Client: What is the target, and where does the binder sit?

Consultant: It is a Tat pathway signal protein from Pseudomonadota. The site includes a hydrophobic patch of helices and an adjoining loop, a helix near the N-terminus, and a pocket lined with both polar and nonpolar residues.

Client: The target sequence is: MKRRDLIIGGGAIAALGLTAHALTRGPSYETEAAALRAPRSPQAMGEFEFLVHHATLAANSHNTQPWLFSGGADQVTIRPDLARATPVVDPDHHHVFASLGCAAENLGLAASVAGRSSAIESLDGNNGLRVSLGGAGATPDPLFDAITERQCTRSVYDGRPVPAADLAAIEAAAAVDGCSVMLVTDTPRMEQILELIVTANTAQVEDPAFVAELKRWIRFNAGEALRQRDGLYSACSGNPSLPGFIARPAFGLVFTAEAENAKCADQVRSSAGFAVFVSERDDPEHWVRAGRSYQRFALASTARGIRHAFLNQPVEVARMRPELAALLGTGGRRPDLLVRFGYARPMPRSLRRPLGDVIVTA

The starting design, an 85-residue minibinder, is: GDWDWYSEEEREDREIYQLQNMRKYLRNLAMRLREKIARMRDAGDNSGELKKLEAMLEIVYVMLANIDVPDDENGDRWVGSFTWE

How should I read the results?

Consultant: The structures and binding effects are all model predictions, so experiments might show something different. The binder meets the target with two helices and a long C-terminal loop. Each round mutates the best design so far, called the baseline, and is compared with it.

Client: Round 1 combines Leu29 to Ile, Arg77 to Pro, Trp84 to Lys and Glu85 to Ser. What happens?

Consultant: The set is predicted to be tolerated, and the baseline stays. In the binder's loop, Trp84 gives up a pocket including target His95, Phe310 and Leu337, while Glu85 loses its salt bridge to target Arg154. Pro77 makes no lasting contact, and Ile29 in helix 1 retains only target Ala250. The binder also shifts, bringing its Leu26 against target Leu242, so new contacts may offset the losses.

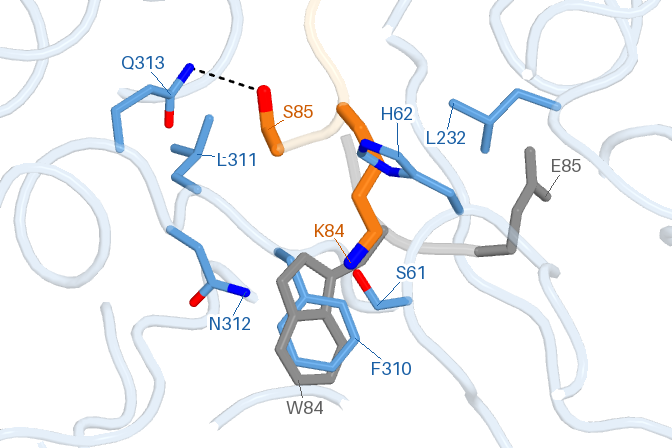
Trp84 to Lys and Glu85 to Ser near target His62, Phe310 and Asn312, with the old binder overlaid on the new pose, old side chains gray, new ones orange and target residues blue. These views use one predicted model apiece and draw its polar contacts as dashes; some don't hold up in repeat predictions, and the text doesn't count them.

Client: What about Arg14 to Gln in round 2?

Consultant: It scores level with the baseline and is not kept. Either side chain at this helix 1 position only grazes the target loop around Pro346 and Met347, suggesting that the charge contributes little in this design.

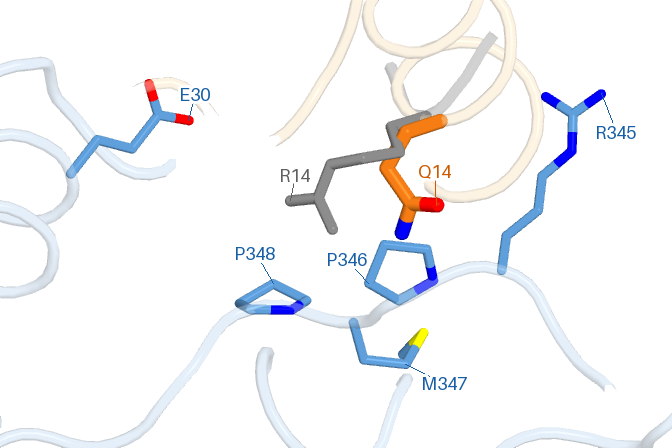
Arg14 to Gln beside target Arg345, Pro346, Met347 and Pro348.

Client: Round 3 changes its neighbor, Asp13 to Gln.

Consultant: Predicted binding is essentially unchanged, so Asp13 remains. It has only a marginal contact with target Arg345, and Gln13 has no steady partner. Opposite charges probably gain little from so loose an encounter.

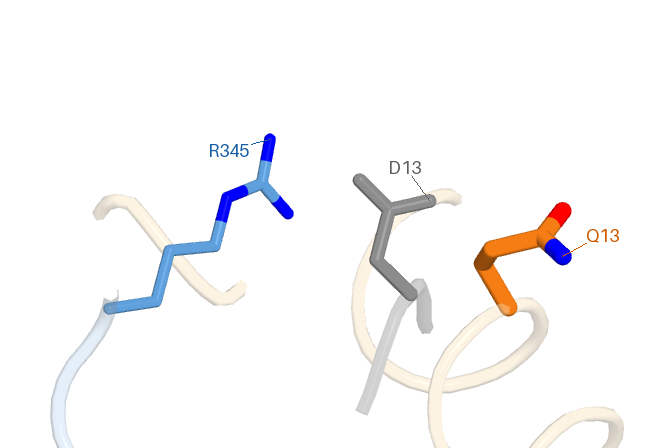
Asp13 to Gln, shown with target Arg345.

Client: And round 4, with Glu58 to Trp, Trp78 to Gln, Trp84 to Lys and Glu85 to Ala?

Consultant: The calculation neither favors nor disfavors them, and none is carried forward. Trp58 in helix 2 just brushes target Gly11, position 78 loses target Met347, and the binder's last two residues surrender their pocket packing and hydrogen bonds. The pose moves again, with binder Ser81 reaching target Glu260 and binder Phe82 reaching target Phe255, which may compensate.

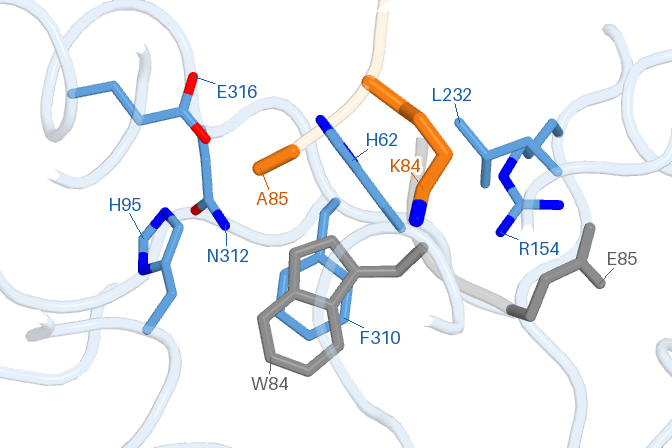
Trp84 to Lys and Glu85 to Ala near target His62, Arg154 and Phe310, with the old binder overlaid on the new pose.

Client: How does Leu33 to Phe fare in round 5?

Consultant: It is predicted to weaken binding, so Leu33 stays. Both side chains rest against target Leu253 from helix 1, and the ring finds no additional partner. Its bulk may fit less comfortably, though the contacts do not establish why.

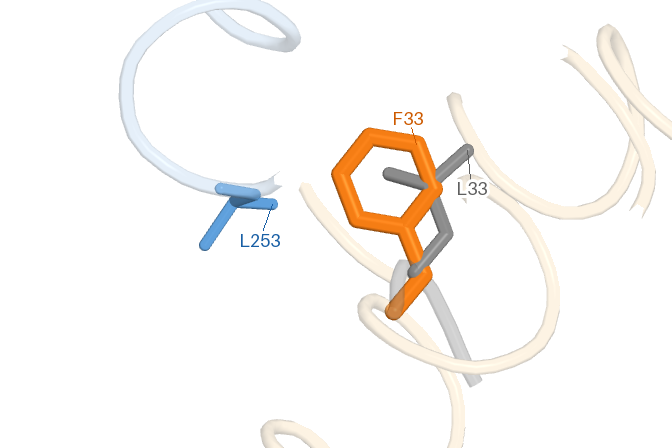
Leu33 to Phe next to target Leu253.

Client: Round 6 is Val79 to Gly, in the binder's loop.

Consultant: This mutation is predicted to improve binding and enters the baseline. Val79 lies against target Lys263 and makes a backbone hydrogen bond to target Gln267, whereas glycine only skims them. Elsewhere, binder Arg77 gains target Asp266 and binder Met63 gains target Leu18. Glycine allows backbone angles that valine resists, so the loop may settle more easily despite the local losses.

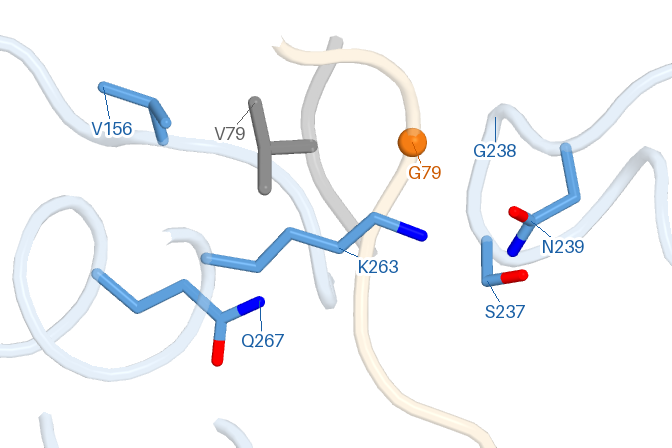
Val79 to Gly among target Ser237, Asn239, Lys263 and Gln267.

Client: What does Asn28 to Phe do in round 7?

Consultant: It scores above the baseline and is carried forward with Gly79. From helix 1, Asn28 hardly reaches target Val254, while the phenyl ring lies against both Val254 and Ala259. A larger, nonpolar side chain plausibly covers this hydrophobic surface better. Binder Arg32 also gains a hydrogen bond to the backbone of target Leu253.

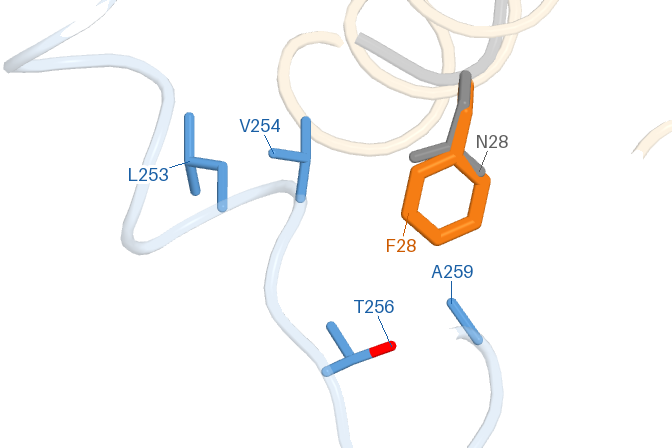
Asn28 to Phe beside target Leu253, Val254 and Ala259.

Client: Round 8 brings Tyr17 to Arg, Leu33 to Phe, Val62 to Ala and Phe82 to Tyr.

Consultant: Together they are predicted to impair binding, and are dropped. Arg17 trades tyrosine's contact with target Met347 for a position near target Arg345, where like charges may repel. Ala62 in helix 2 largely loses target Ala15, Phe33 still meets target Leu253, and Tyr82 adds a hydrogen bond to target Asn239. Round 5 makes Phe33 a suspect, but this combination cannot apportion the blame.

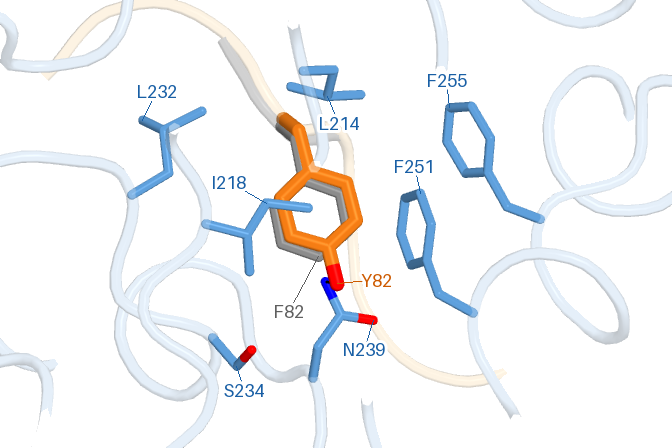
Phe82 to Tyr among target Leu214, Ile218, Leu232 and Asn239.

Client: Round 9 takes Leu29 to Ile by itself. How does it compare?

Consultant: It scores far below the baseline, which keeps Leu29. Leucine touches target Ala250, Leu253 and Val254, while isoleucine loses Leu253. Further away, binder Tyr17 loses target Met347. Isoleucine branches closer to the backbone, so it may reach this patch poorly and disturb how helix 1 sits. The same mutation shows no net cost in round 1, perhaps because the other residues and the pose differ there.

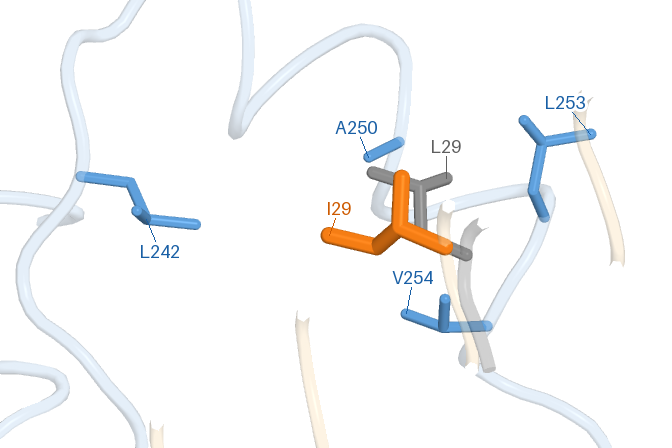
Leu29 to Ile facing target Ala250, Leu253 and Val254.

Client: And Ala65 to Ser in round 10?

Consultant: The mutation is predicted to be tolerated, without a gain, so Ala65 remains. Neither residue holds a contact with the target from this spot on helix 2, which probably leaves the added hydroxyl nothing to contribute.

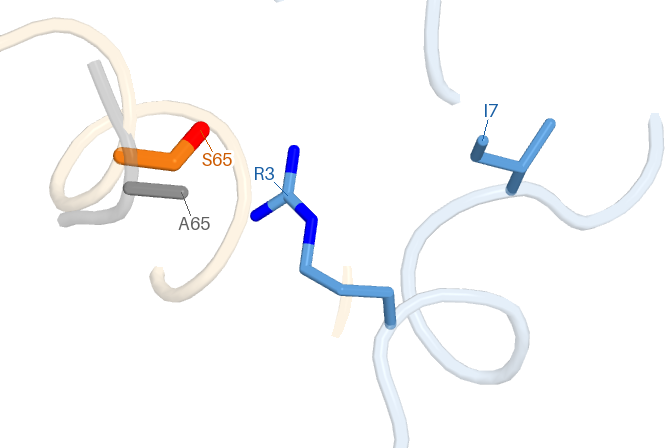
Ala65 to Ser, shown with target Arg3 and Ile7.

Client: Round 11 is Phe82 to Tyr alone.

Consultant: It scores about the same as the baseline, and Phe82 stays. Both rings nestle among target Leu214, Ile218 and Leu232. Tyrosine adds target Phe251 and Phe255 and a hydrogen bond to target Asn239, but binder Gly80 loses its own bond to Asn239. That looks like an even trade, and suggests the other mutations account for round 8.

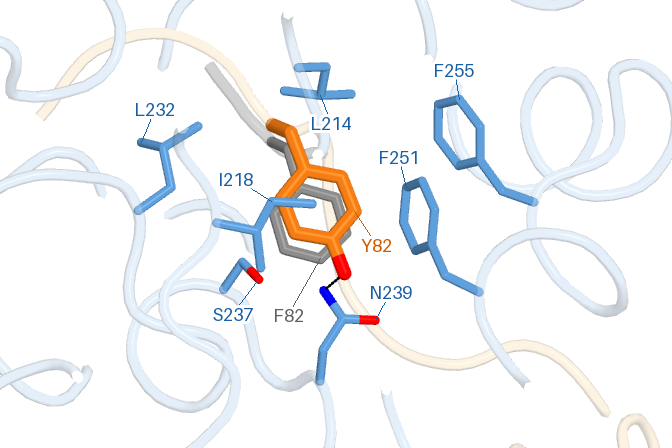
Phe82 to Tyr with target Leu214, Asn239, Phe251 and Phe255.

Client: What comes of Trp5 to Pro in round 12?

Consultant: The calculation has no clear preference, so the baseline holds. Trp5 leans on target Arg349, which proline scarcely reaches, while binder Trp3 picks up target Ala34. The Arg349 contact appears dispensable, and proline is generally easier to accommodate near the start of a helix, as here.

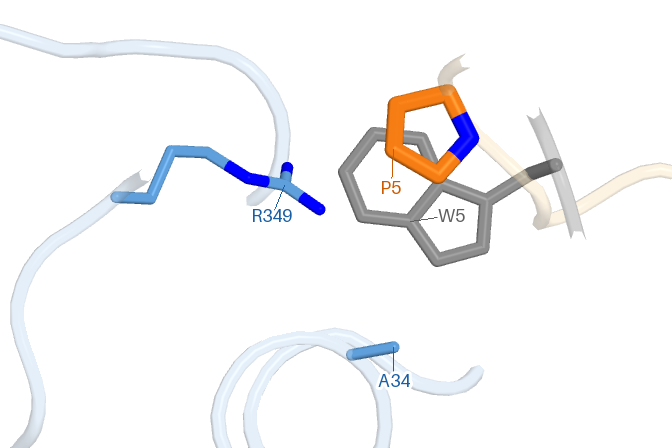
Trp5 to Pro near target Ala34 and Arg349.

Client: Round 13 changes Tyr25 to Gln.

Consultant: That is predicted to be severely damaging, and Tyr25 is retained. Its ring extends from helix 1 across target Pro240, Leu242 and Val254. Glutamine keeps Pro240 and hydrogen bonds to target Asn239, but abandons Leu242 and Val254. Binder Asn21 also loses its bond to the backbone of target Gly238. The new polar contact apparently cannot replace broad hydrophobic coverage.

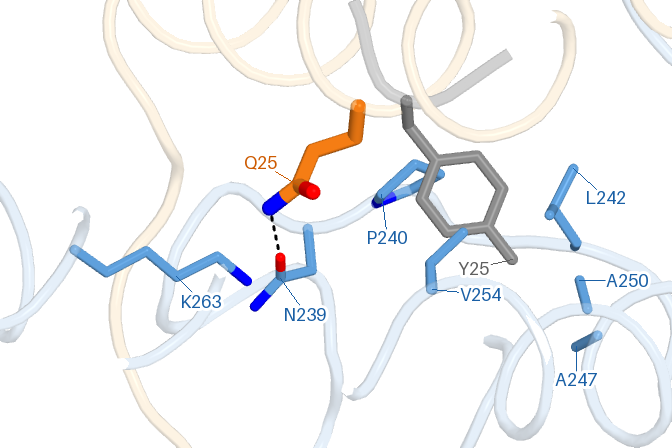
Tyr25 to Gln beside target Asn239, Pro240, Leu242 and Val254.

Client: How about Glu58 to Phe in round 14?

Consultant: Predicted binding hardly moves, and the mutation is set aside. Glu58 has no stable partner, whereas the ring reaches Ile8 and Gly11 near the target's N-terminus. The contacts do not explain why this extra packing brings no benefit.

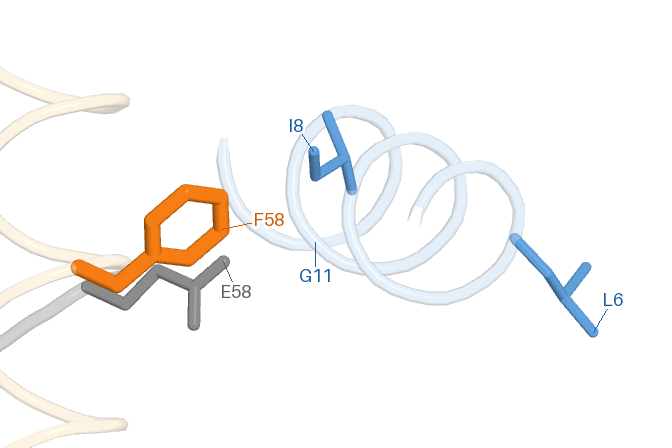
Glu58 to Phe near target Leu6, Ile8 and Gly11.

Client: Round 15 combines Asp13 to Trp, Gln18 to Phe, Met56 to Leu and Ser81 to Asn.

Consultant: The combination is predicted to strengthen binding and becomes the baseline. Asp13, which by now forms a salt bridge with target Arg345, gives way to a ring lying against that arginine. Position 18 leaves target Arg25 for target Ala235, Gly238 and Pro348. Position 56 moves from target Pro249 to Ile246, and position 81 swaps a hydrogen bond to target Gln267 for a backbone bond to target Arg154. The aromatic rings may bury more surface along helix 1, but no single mutation can be credited.

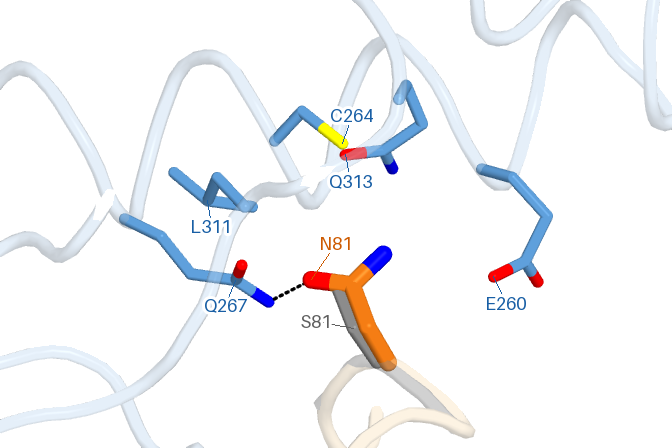
Ser81 to Asn, shown with target Glu260, Gln267 and Gln313.

Client: Round 16 has Glu10 to Asp, Leu29 to Phe, Met63 to Thr and Glu85 to Trp.

Consultant: This set is disfavored by the calculation and is not adopted. Asp10 preserves the salt bridge to target Arg345, Thr63 still meets target Ala15, and Phe29 adds target Pro249 to leucine's partners. Trp85 stays in the pocket but loses the salt bridge to target Arg154 and hydrogen bonds to target Arg150 and Ser350. Lost polar pairing or crowding at position 29 could be responsible, though neither is isolated.

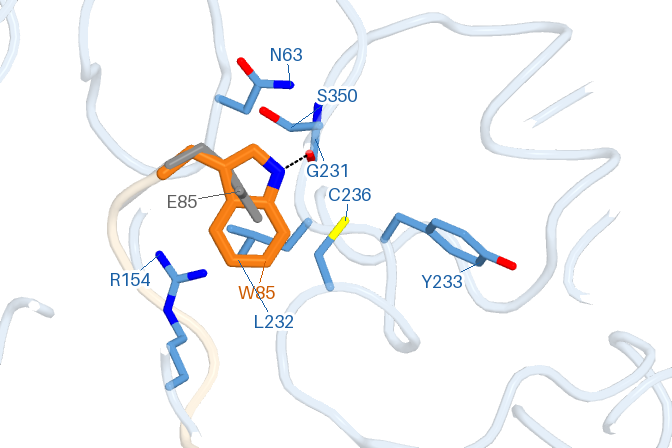
Glu85 to Trp among target Asn63, Arg154, Leu232 and Ser350.

Client: Which design ranks best overall?

Consultant: The one from round 15, which scores far above the start. It carries Asp13 to Trp, Gln18 to Phe, Asn28 to Phe, Met56 to Leu, Val79 to Gly and Ser81 to Asn.

Its sequence is: GDWDWYSEEEREWREIYFLQNMRKYLRFLAMRLREKIARMRDAGDNSGELKKLEALLEIVYVMLANIDVPDDENGDRWGGNFTWE

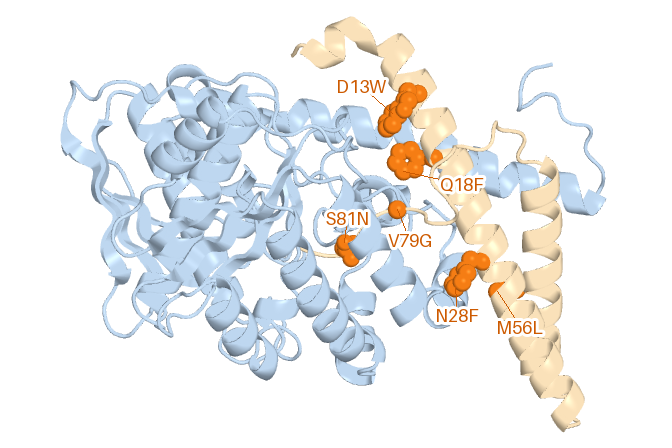
The final complex, with the target pale blue, the binder pale orange and side chains that differ from the start as orange spheres.

Client: So what does this target want from a binder?

Consultant: The predictions favor well-fitted hydrophobic side chains on helix 1, covering the target patch from Pro240 to Ala259: aromatic rings at binder positions 25 and 28, and leucines at 29 and 33. They also favor glycine at 79 and, as a group, Trp13, Phe18, Leu56 and Asn81.

In the binder's loop, position 82 accepts Phe or Tyr. Trp84 fills a pocket and Glu85 pairs with target Arg154, although variants replacing both score about level in a shifted pose. Single mutations at binder positions 5, 14, 58 and 65 make little predicted difference. The calculation argues against Phe at 33, and most strongly against Gln at 25 or Ile at 29, where shape seems to matter as well as hydrophobicity.